Nanobody variants against a COQ10 START domain protein

The starting design is a 126-residue nanobody that sits against the helices and an adjoining loop of its target, the coenzyme Q-binding protein COQ10 START domain-containing protein from Candidatus Melainabacteria bacterium. Every structure and change in binding described here is computed rather than measured.

Target: MQRGILTSLAVGAIISASISAPQSAFAKCEKFPGVTDHITVQAEPRIVYECIRELRYKPGSNVKELRATDHEATLEEHFTDLPIVKTAKCTYVEKYTCDKEVAYKMVSSDKFKAFEGKWELNQLPGEKATDVSLQSFVLLDLPVPFLRQLTNTQTIKGVKERLAEVKKLAEAKATASAGTTK

Starting nanobody: QVQLQESGGGLVMTGGSLRLSCAVSGRNINGLYIAWFRQAPGKEREFVSGMSWLSGSTYSADSVKDRFTISRDKTKNTVYLQMNSLKPEDTAVYYCAAVYAGSLYNPYDPSEYDYWGQGTQVTVSS

Modelled complex:
């Protein structure tokens, strides 16, 4: 289909007429299929960004870095204690935009049909505070209809917990970096 | 699960330099925050300098920040403490300590660190 070549024309040239203004009318069709939430964090984006990247390496996590550069990493993670499937193994790519975004997307898994998400960081104007959003979509590879809604219910709980964890960690680190303001 | 081994301590004259090394092994090393603490006789352990393995961000106590530098070598899985302009009051046992950075709220508090080396003695003579 379309993955078709963009022809440039379409892109460029074709894009021109063919892609120009009318595209906005079609854009309202699809939205991210998972869940999204936000939290305000009293720390600047750099500190928040570091915390987000460090959180995956907790004592209970089992993460193997298969390949990494300054702008992306391929990771293999063994999740335990999951609801429903108990454990899962997932290979995914994480892509980094310093101090602004961490996006991740599954390459393969034994139990997931989809696993993807994105952290976005926006500094509040004039403040050392950041609006942190996390969107996440997880879909199990099970032949049971309607499981997506149940999975999304668990996913939003995880999103809220991770946002709160980042807030707690980043705010503490911001205070320690300031040398205890007094 | 994480193991730390210090080396490089010894006797040095006031004004001299030493470099301590901490070899790190174990799982998920990218998630570690690694710090040097020191304990002089009769005193509590105090934070000297620390760094995040993943980001390279460093913190140092005010009493040493102009003289001591912490660094790491990812290919050798080793953290270093370069100590210059040493004074007799720097005499102490120096410990390497580590904790996963996602569990570290106050880097100056030794009770937050889960893994410790055995220590290496640094003695600065007059």
């Amino acid at each position: 289909m379309q993955r078709g070549i963009l022809t440039s024309l379409a892109v460029g040239a074709i894009i021109s007429a063919s892609i120009s203004a009318p595209q906005s009318a079609f854009a309202k069709c699809e939205k991210f299929p998972g869940v999204t939430d936000h939290i305000t964090v009293q720390a600047e984006p750099r500190i928040v960004y570091e915390c987000i990247r460090e959180l995956r390496y907790k004592p209970g996590s089992n993460v193997k870095e298969l390949r990494a550069t300054d702008h992306e990493a391929t990771l293999e993670e063994h999740f335990t204690d999951l609801p429903i499937v108990k454990t899962a193994k997932c290979t995914y790519v994480e892509k980094y935009t310093c101090d602004k975004e961490v996006a991740y997307k599954m390459v393969s898994s034994d139990k997931f049909k989809a696993f993807e998400g994105k952290w976005e960081l926006n500094q509040l104007p004039g403040e050392k505070a950041t609006d942190v959003s996390l969107q996440s979509f997880v879909l199990l590879d099970l032949p049971v209809p309607f499981l997506r809604q149940l999975t999304n219910t668990q996913t939003i709980k995880g999103v809220k917990e991770r946002l709160a964890e980042v807030k707690k960690l980043a705010e503490a680190k911001a205070t320690a970096s300031a040398g205890t303001t007094k | 699960q994480v193991q730390l081994q210090e080396s490089g301590g010894g006797l040095v004259m006031t004004g001299g330099s030493l470099r301590l090394s901490c070899a790190v092994s174990g799982r998920n090393i990218n998630g570690l925050y690694i710090a040097w603490f020191r304990q002089a006789p009769g005193k509590e352990r105090e934070f000297v300098s620390g760094m995040s393995w993943l980001s390279g961000s460093t913190y140092s106590a005010d009493s040493v920040k102009d003289r001591f530098t912490i660094s790491r070598d990812k290919t050798k899985n080793t953290v270093y403490l370069q100590m210059n302009s040493l004074k007799p009051e720097d005499t102490a046992v120096y410990y390497c300590a580590a904790v996963y950075a996602g569990s570290l709220y106050n880097p100056y508090d030794p009770s937050e660190y889960d893994y410790w080396g055995q220590g290496t003695q640094v003695t600065v003579s007059s």

Numbering is sequential along each chain, not by an antibody scheme. In CDR1, N28 and N30 rest against target Y57. In CDR2, L54 lies on target R53 and E54, while S52 and S57 hydrogen-bond to target E54 and E50, respectively. CDR3 places Y100 on target P59, A101 on target E54, and Y105 across target K168, L169 and A172. This design is our first lead.

1. A101G is strongly disfavored by the calculation. The alanine touches target E54 and hydrogen-bonds through its backbone to target K173, whereas the glycine variant cannot be placed reliably. Losing the methyl group may both remove packing and loosen the loop.

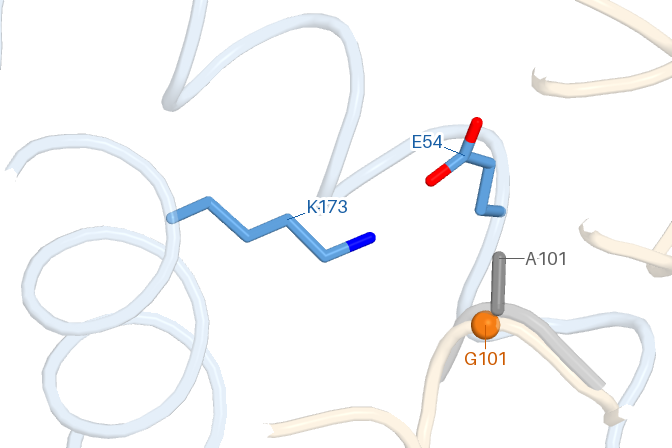
A101G laid onto the earlier pose, with the old side chain gray, the new residue orange, and target E54 and K173 blue. In every panel, a dashed line is a polar contact in that particular model; the text goes by what most predictions agree on, which may be fewer bonds.

2. With R27Y, N28K, S52L and Y59H, the modelled interaction gets much weaker. No dependable pose emerges. The originals at 28, 52 and 59 hydrogen-bond to target S61, E54 and S177, so lost polar contacts are a plausible cause, though no single substitution can be blamed.

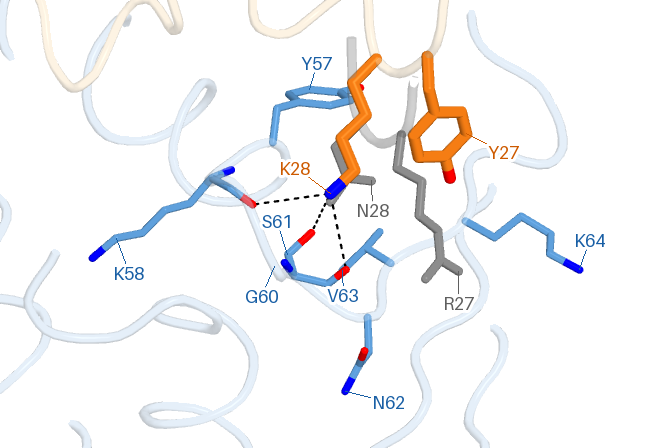
N28K and R27Y beside target Y57, K58, S61 and N62.

3. G102A with Y105A is computed to be favorable, and this variant becomes the current lead. A102 settles against target L55, which glycine only grazed, while A105 keeps target A172 but gives up K168 and L169. Binder L54 shifts from target E54 to Y57, the L104 backbone gains a hydrogen bond to target K173, and S52 loses its bond to target E54. Small nonpolar groups may seat CDR3 better, but the two effects cannot be separated.

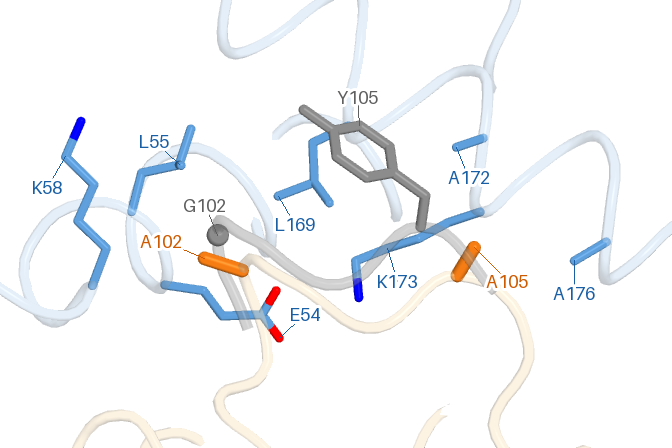
G102A and Y105A with target L55, L169, A172 and K173.

4. R27N, L54Y, A102N and L104Q together are expected to reduce affinity greatly. The model finds no convincing placement. In the current lead, L54 meets target R53 and Y57 and A102 meets target L55, and larger or more polar replacements may fit those surfaces poorly.

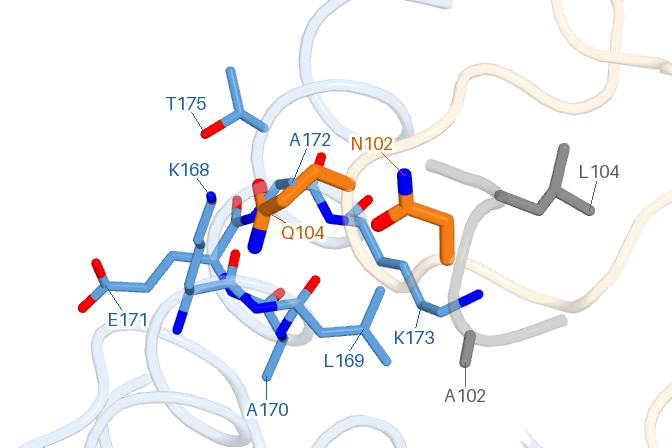
A102N and L104Q laid onto the earlier pose, near target L169, A172 and K173.

5. A101V is computed to be unfavorable. Valine leans on target L169 in place of alanine's contact with target E54 and backbone bond to K173. The binder's L104 also loses its bond to that lysine, suggesting that the branched side chain displaces the loop.

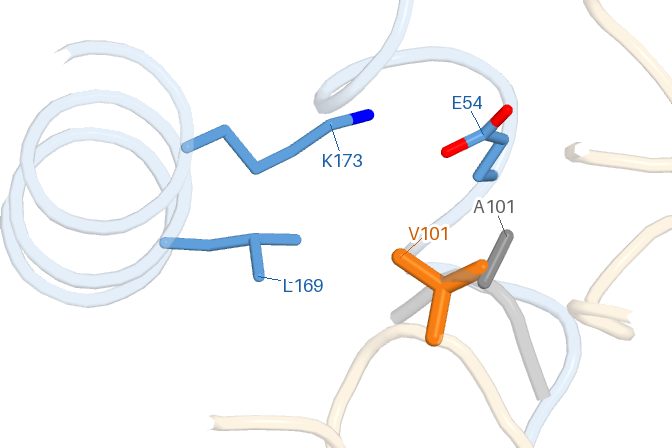
A101V among target E54, L169 and K173.

6. The calculation strongly disfavors N28F, A102V, L104M and N106D in combination. F28 lies against target Y57, K58 and S61, V102 reaches target K58 as well as L55, and the CDR2 serines gain hydrogen bonds. Against that, M104 loses the backbone bond to target K173, D106 only skims target A176, and binder L54 leaves target Y57. These mixed changes do not explain so large a decline.

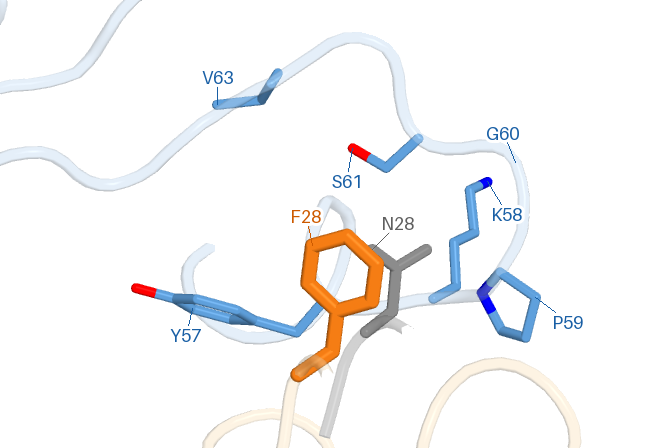
N28F beside target Y57, K58 and S61.

7. A102H makes the modelled interaction much weaker. Histidine touches target K58, P59 and L169 but abandons L55. The ring is probably too large for the spot the methyl group occupies, and its new contacts do not compensate.

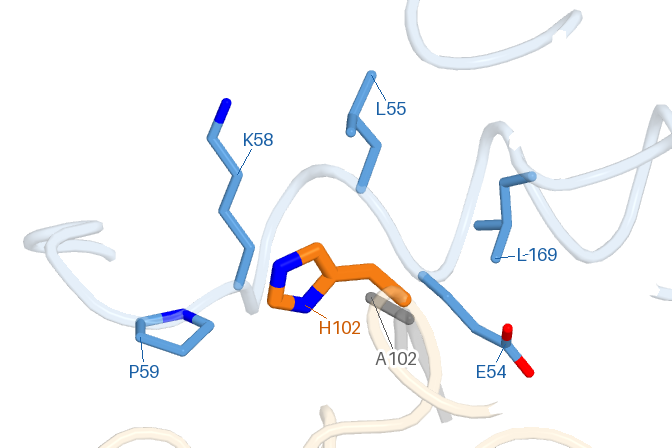
A102H with target L55, K58, P59 and L169.

8. G31A, Y100D, A102L and A105P are jointly computed to be very unfavorable. The variant has no well-defined pose. Aspartate removes the ring that covers target P59, leucine may crowd target L55, and proline may distort the loop beside target A172. Any of these could contribute.

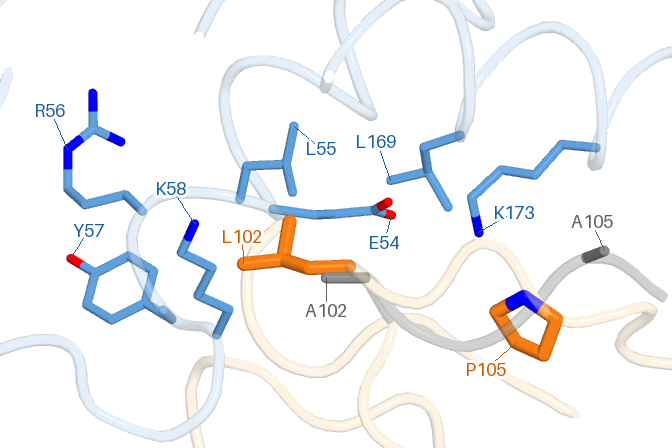
A102L and A105P laid onto the earlier pose, near target L55, L169 and K173.

9. A101R is expected to reduce affinity sharply. Although alanine sits against the acidic target E54, arginine yields no reliable complex. The site seems too tight for a long side chain, and target K173 puts a positive charge close by.

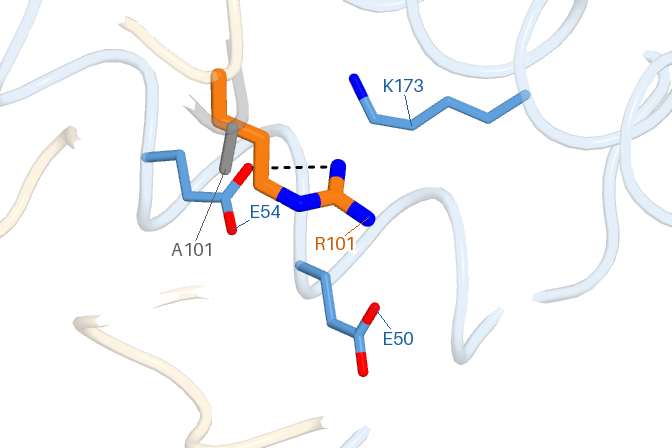
A101R with target E50, E54 and K173.

10. S57R, Y100V, L104Y and A105L are heavily disfavored by the calculation. The nanobody's position becomes uncertain. Less surface against target P59, or extra bulk near target E50, K173 and A172, could be responsible.

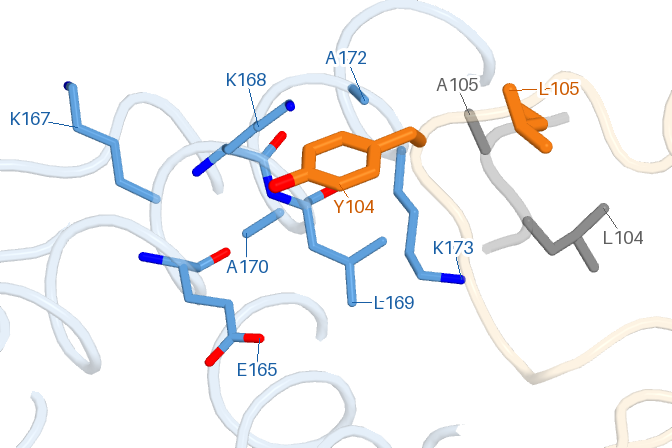
L104Y and A105L laid onto the earlier pose, beside target L169, A172 and K173.

11. With L104I the modelled interaction gets stronger, and the substitution joins G102A and Y105A in the current lead. Leucine's backbone hydrogen-bonds to target K173, whereas isoleucine merely brushes target L169 and K173. The contacts do not account for the gain.

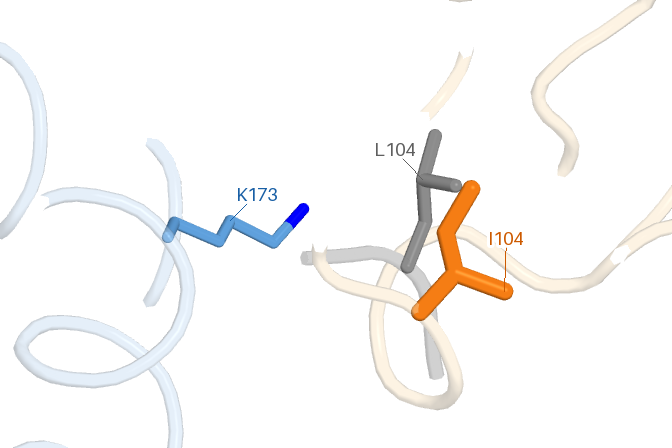
L104I next to target K173.

12. R27H with Y33G is computed to be highly unfavorable. In the current lead, R27 hydrogen-bonds to target N62 and the S61 backbone, and Y33 to target K173. The variant finds no settled pose, perhaps because CDR1 loses these attachments together.

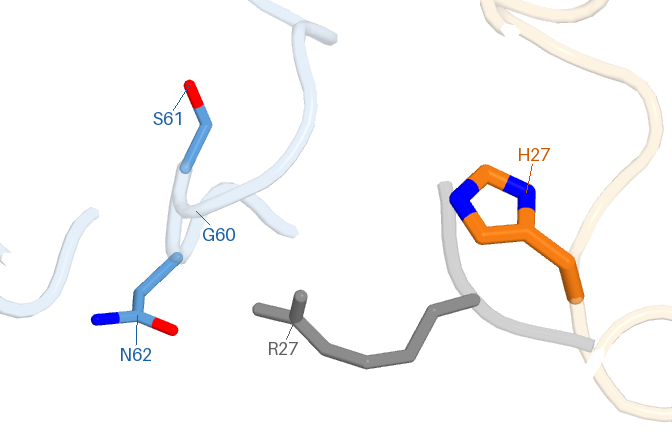
R27H laid onto the earlier pose, near target G60, S61 and N62.

13. Y33W and S103I weaken the modelled interaction considerably. I103 makes fuller contact with target P59, but W33 loses the bond to target K173 and finds no lasting partner. Binder R27 also releases the target S61 backbone. The polar losses may outweigh the added packing.

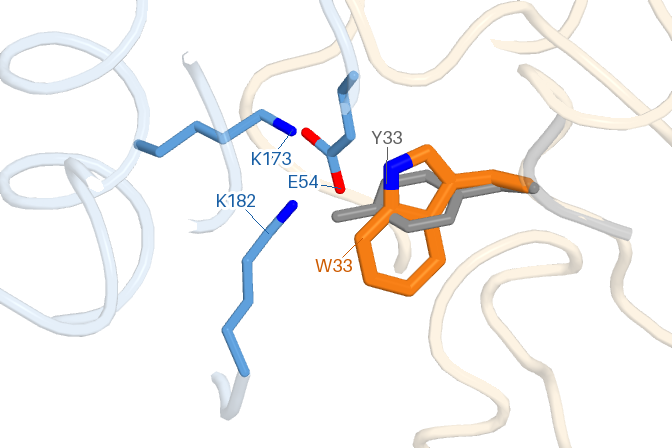
Y33W with target E54, K173 and K182.

14. N28W with L54E is expected to reduce affinity substantially. No trustworthy pose remains. Tryptophan probably cannot reproduce asparagine's hydrogen bonds to the backbone of target K58 and S61, and glutamate puts a charge where leucine lies against target R53 and Y57.

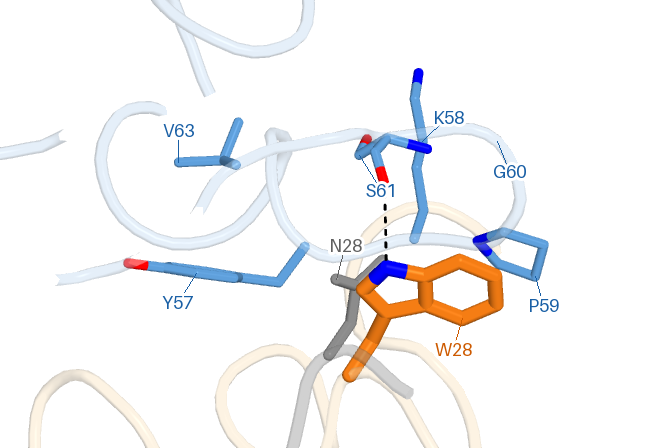
N28W beside target Y57, K58 and S61.

15. P107F leaves predicted binding about unchanged, so the current lead stands. Proline has no persistent contact, while phenylalanine reaches target K173. Binder N28 meanwhile slips off target Y57, which may cancel the benefit.

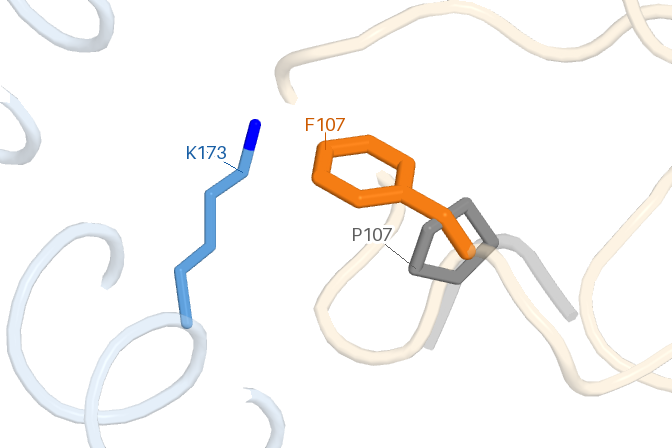
P107F next to target K173.

16. Y33R, S103N, N106D and P107F are favored by the calculation, and all four enter the current lead. R33 trades tyrosine's bond to target K173 for salt bridges with target E50 and E54. F107 lies along target K173, D106 closes on target A176, and N103 still only grazes target P59. Binder R27, S52 and D62 gain hydrogen bonds to target P59, E54 and K182, respectively, while N30 loses its bond to target Y57 and A102 its packing against target L55. Charge pairing is an attractive explanation, but Y33R is not tested alone.

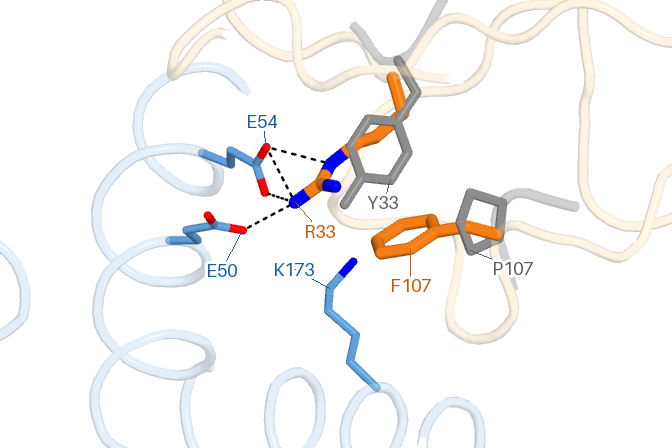
Y33R and P107F with target E50, E54 and K173.

17. With N30F and S57K, the modelled interaction gets far weaker. F30 still touches target Y57 and E65 but loses the hydrogen bond to the latter. K57 gives up serine's bond to target E50 and approaches the like-charged target R46. Repulsion may unsettle the neighbourhood, since binder R33 loses its bridge to target E50 and S52 its bond to target E54. Binder R27 also lets go of target P59.

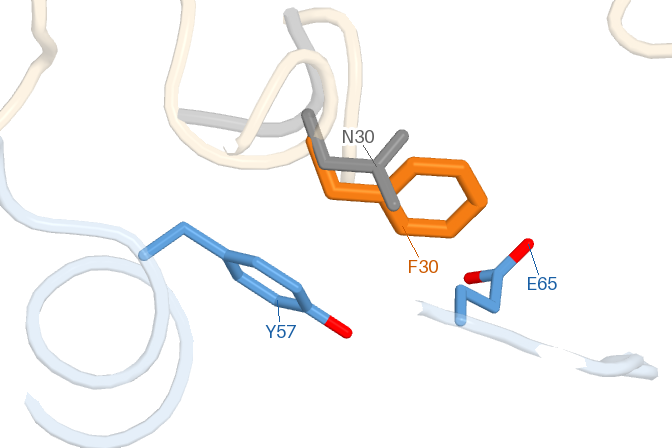
N30F beside target Y57 and E65.

The best design overall is variant 16, which is predicted to bind far better than the start. It carries Y33R, G102A, S103N, L104I, Y105A, N106D and P107F. Its interface is modelled with confidence and includes a hydrogen bond from the I104 backbone to target K173.

Final nanobody: QVQLQESGGGLVMTGGSLRLSCAVSGRNINGLRIAWFRQAPGKEREFVSGMSWLSGSTYSADSVKDRFTISRDKTKNTVYLQMNSLKPEDTAVYYCAAVYAANIADFYDPSEYDYWGQGTQVTVSS

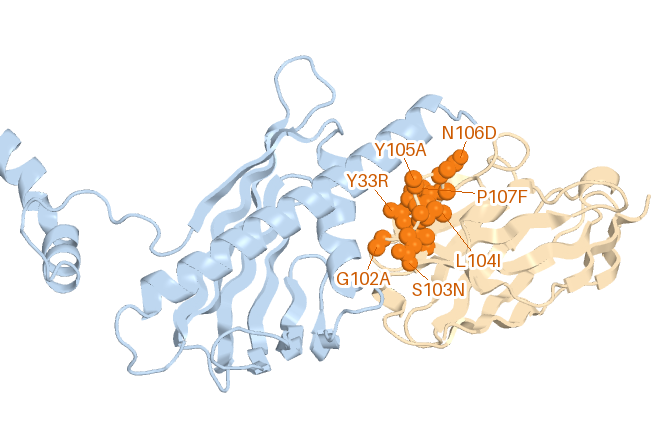
The final complex, with the target pale blue, the nanobody pale orange, and side chains that differ from the start as orange spheres.

Against this target, the predictions favor polar CDR1 side chains: R27 and N28 to bond with the backbone of the target's K58 to S61 loop, and N30 to reach target E65. The acidic target pair E50 and E54 is best met by arginine at binder position 33, supported by serines at 52 and 57, with binder L54 covering target R53 and Y57.

In CDR3 they favor keeping Y100 over target P59 and small residues at 101, 102 and 105. The evidence is clearest at 101, where alanine outperforms glycine, valine and arginine. Isoleucine is preferred to leucine at 104, and target K173 is held by the backbones of 101 and 104 and flanked by F107, a substitution that is neutral alone. The calculations argue against bulk at 101 and 102 and, less certainly because the substitutions come in groups, against aromatic rings at 28 or 30 and positive charge at binder position 57.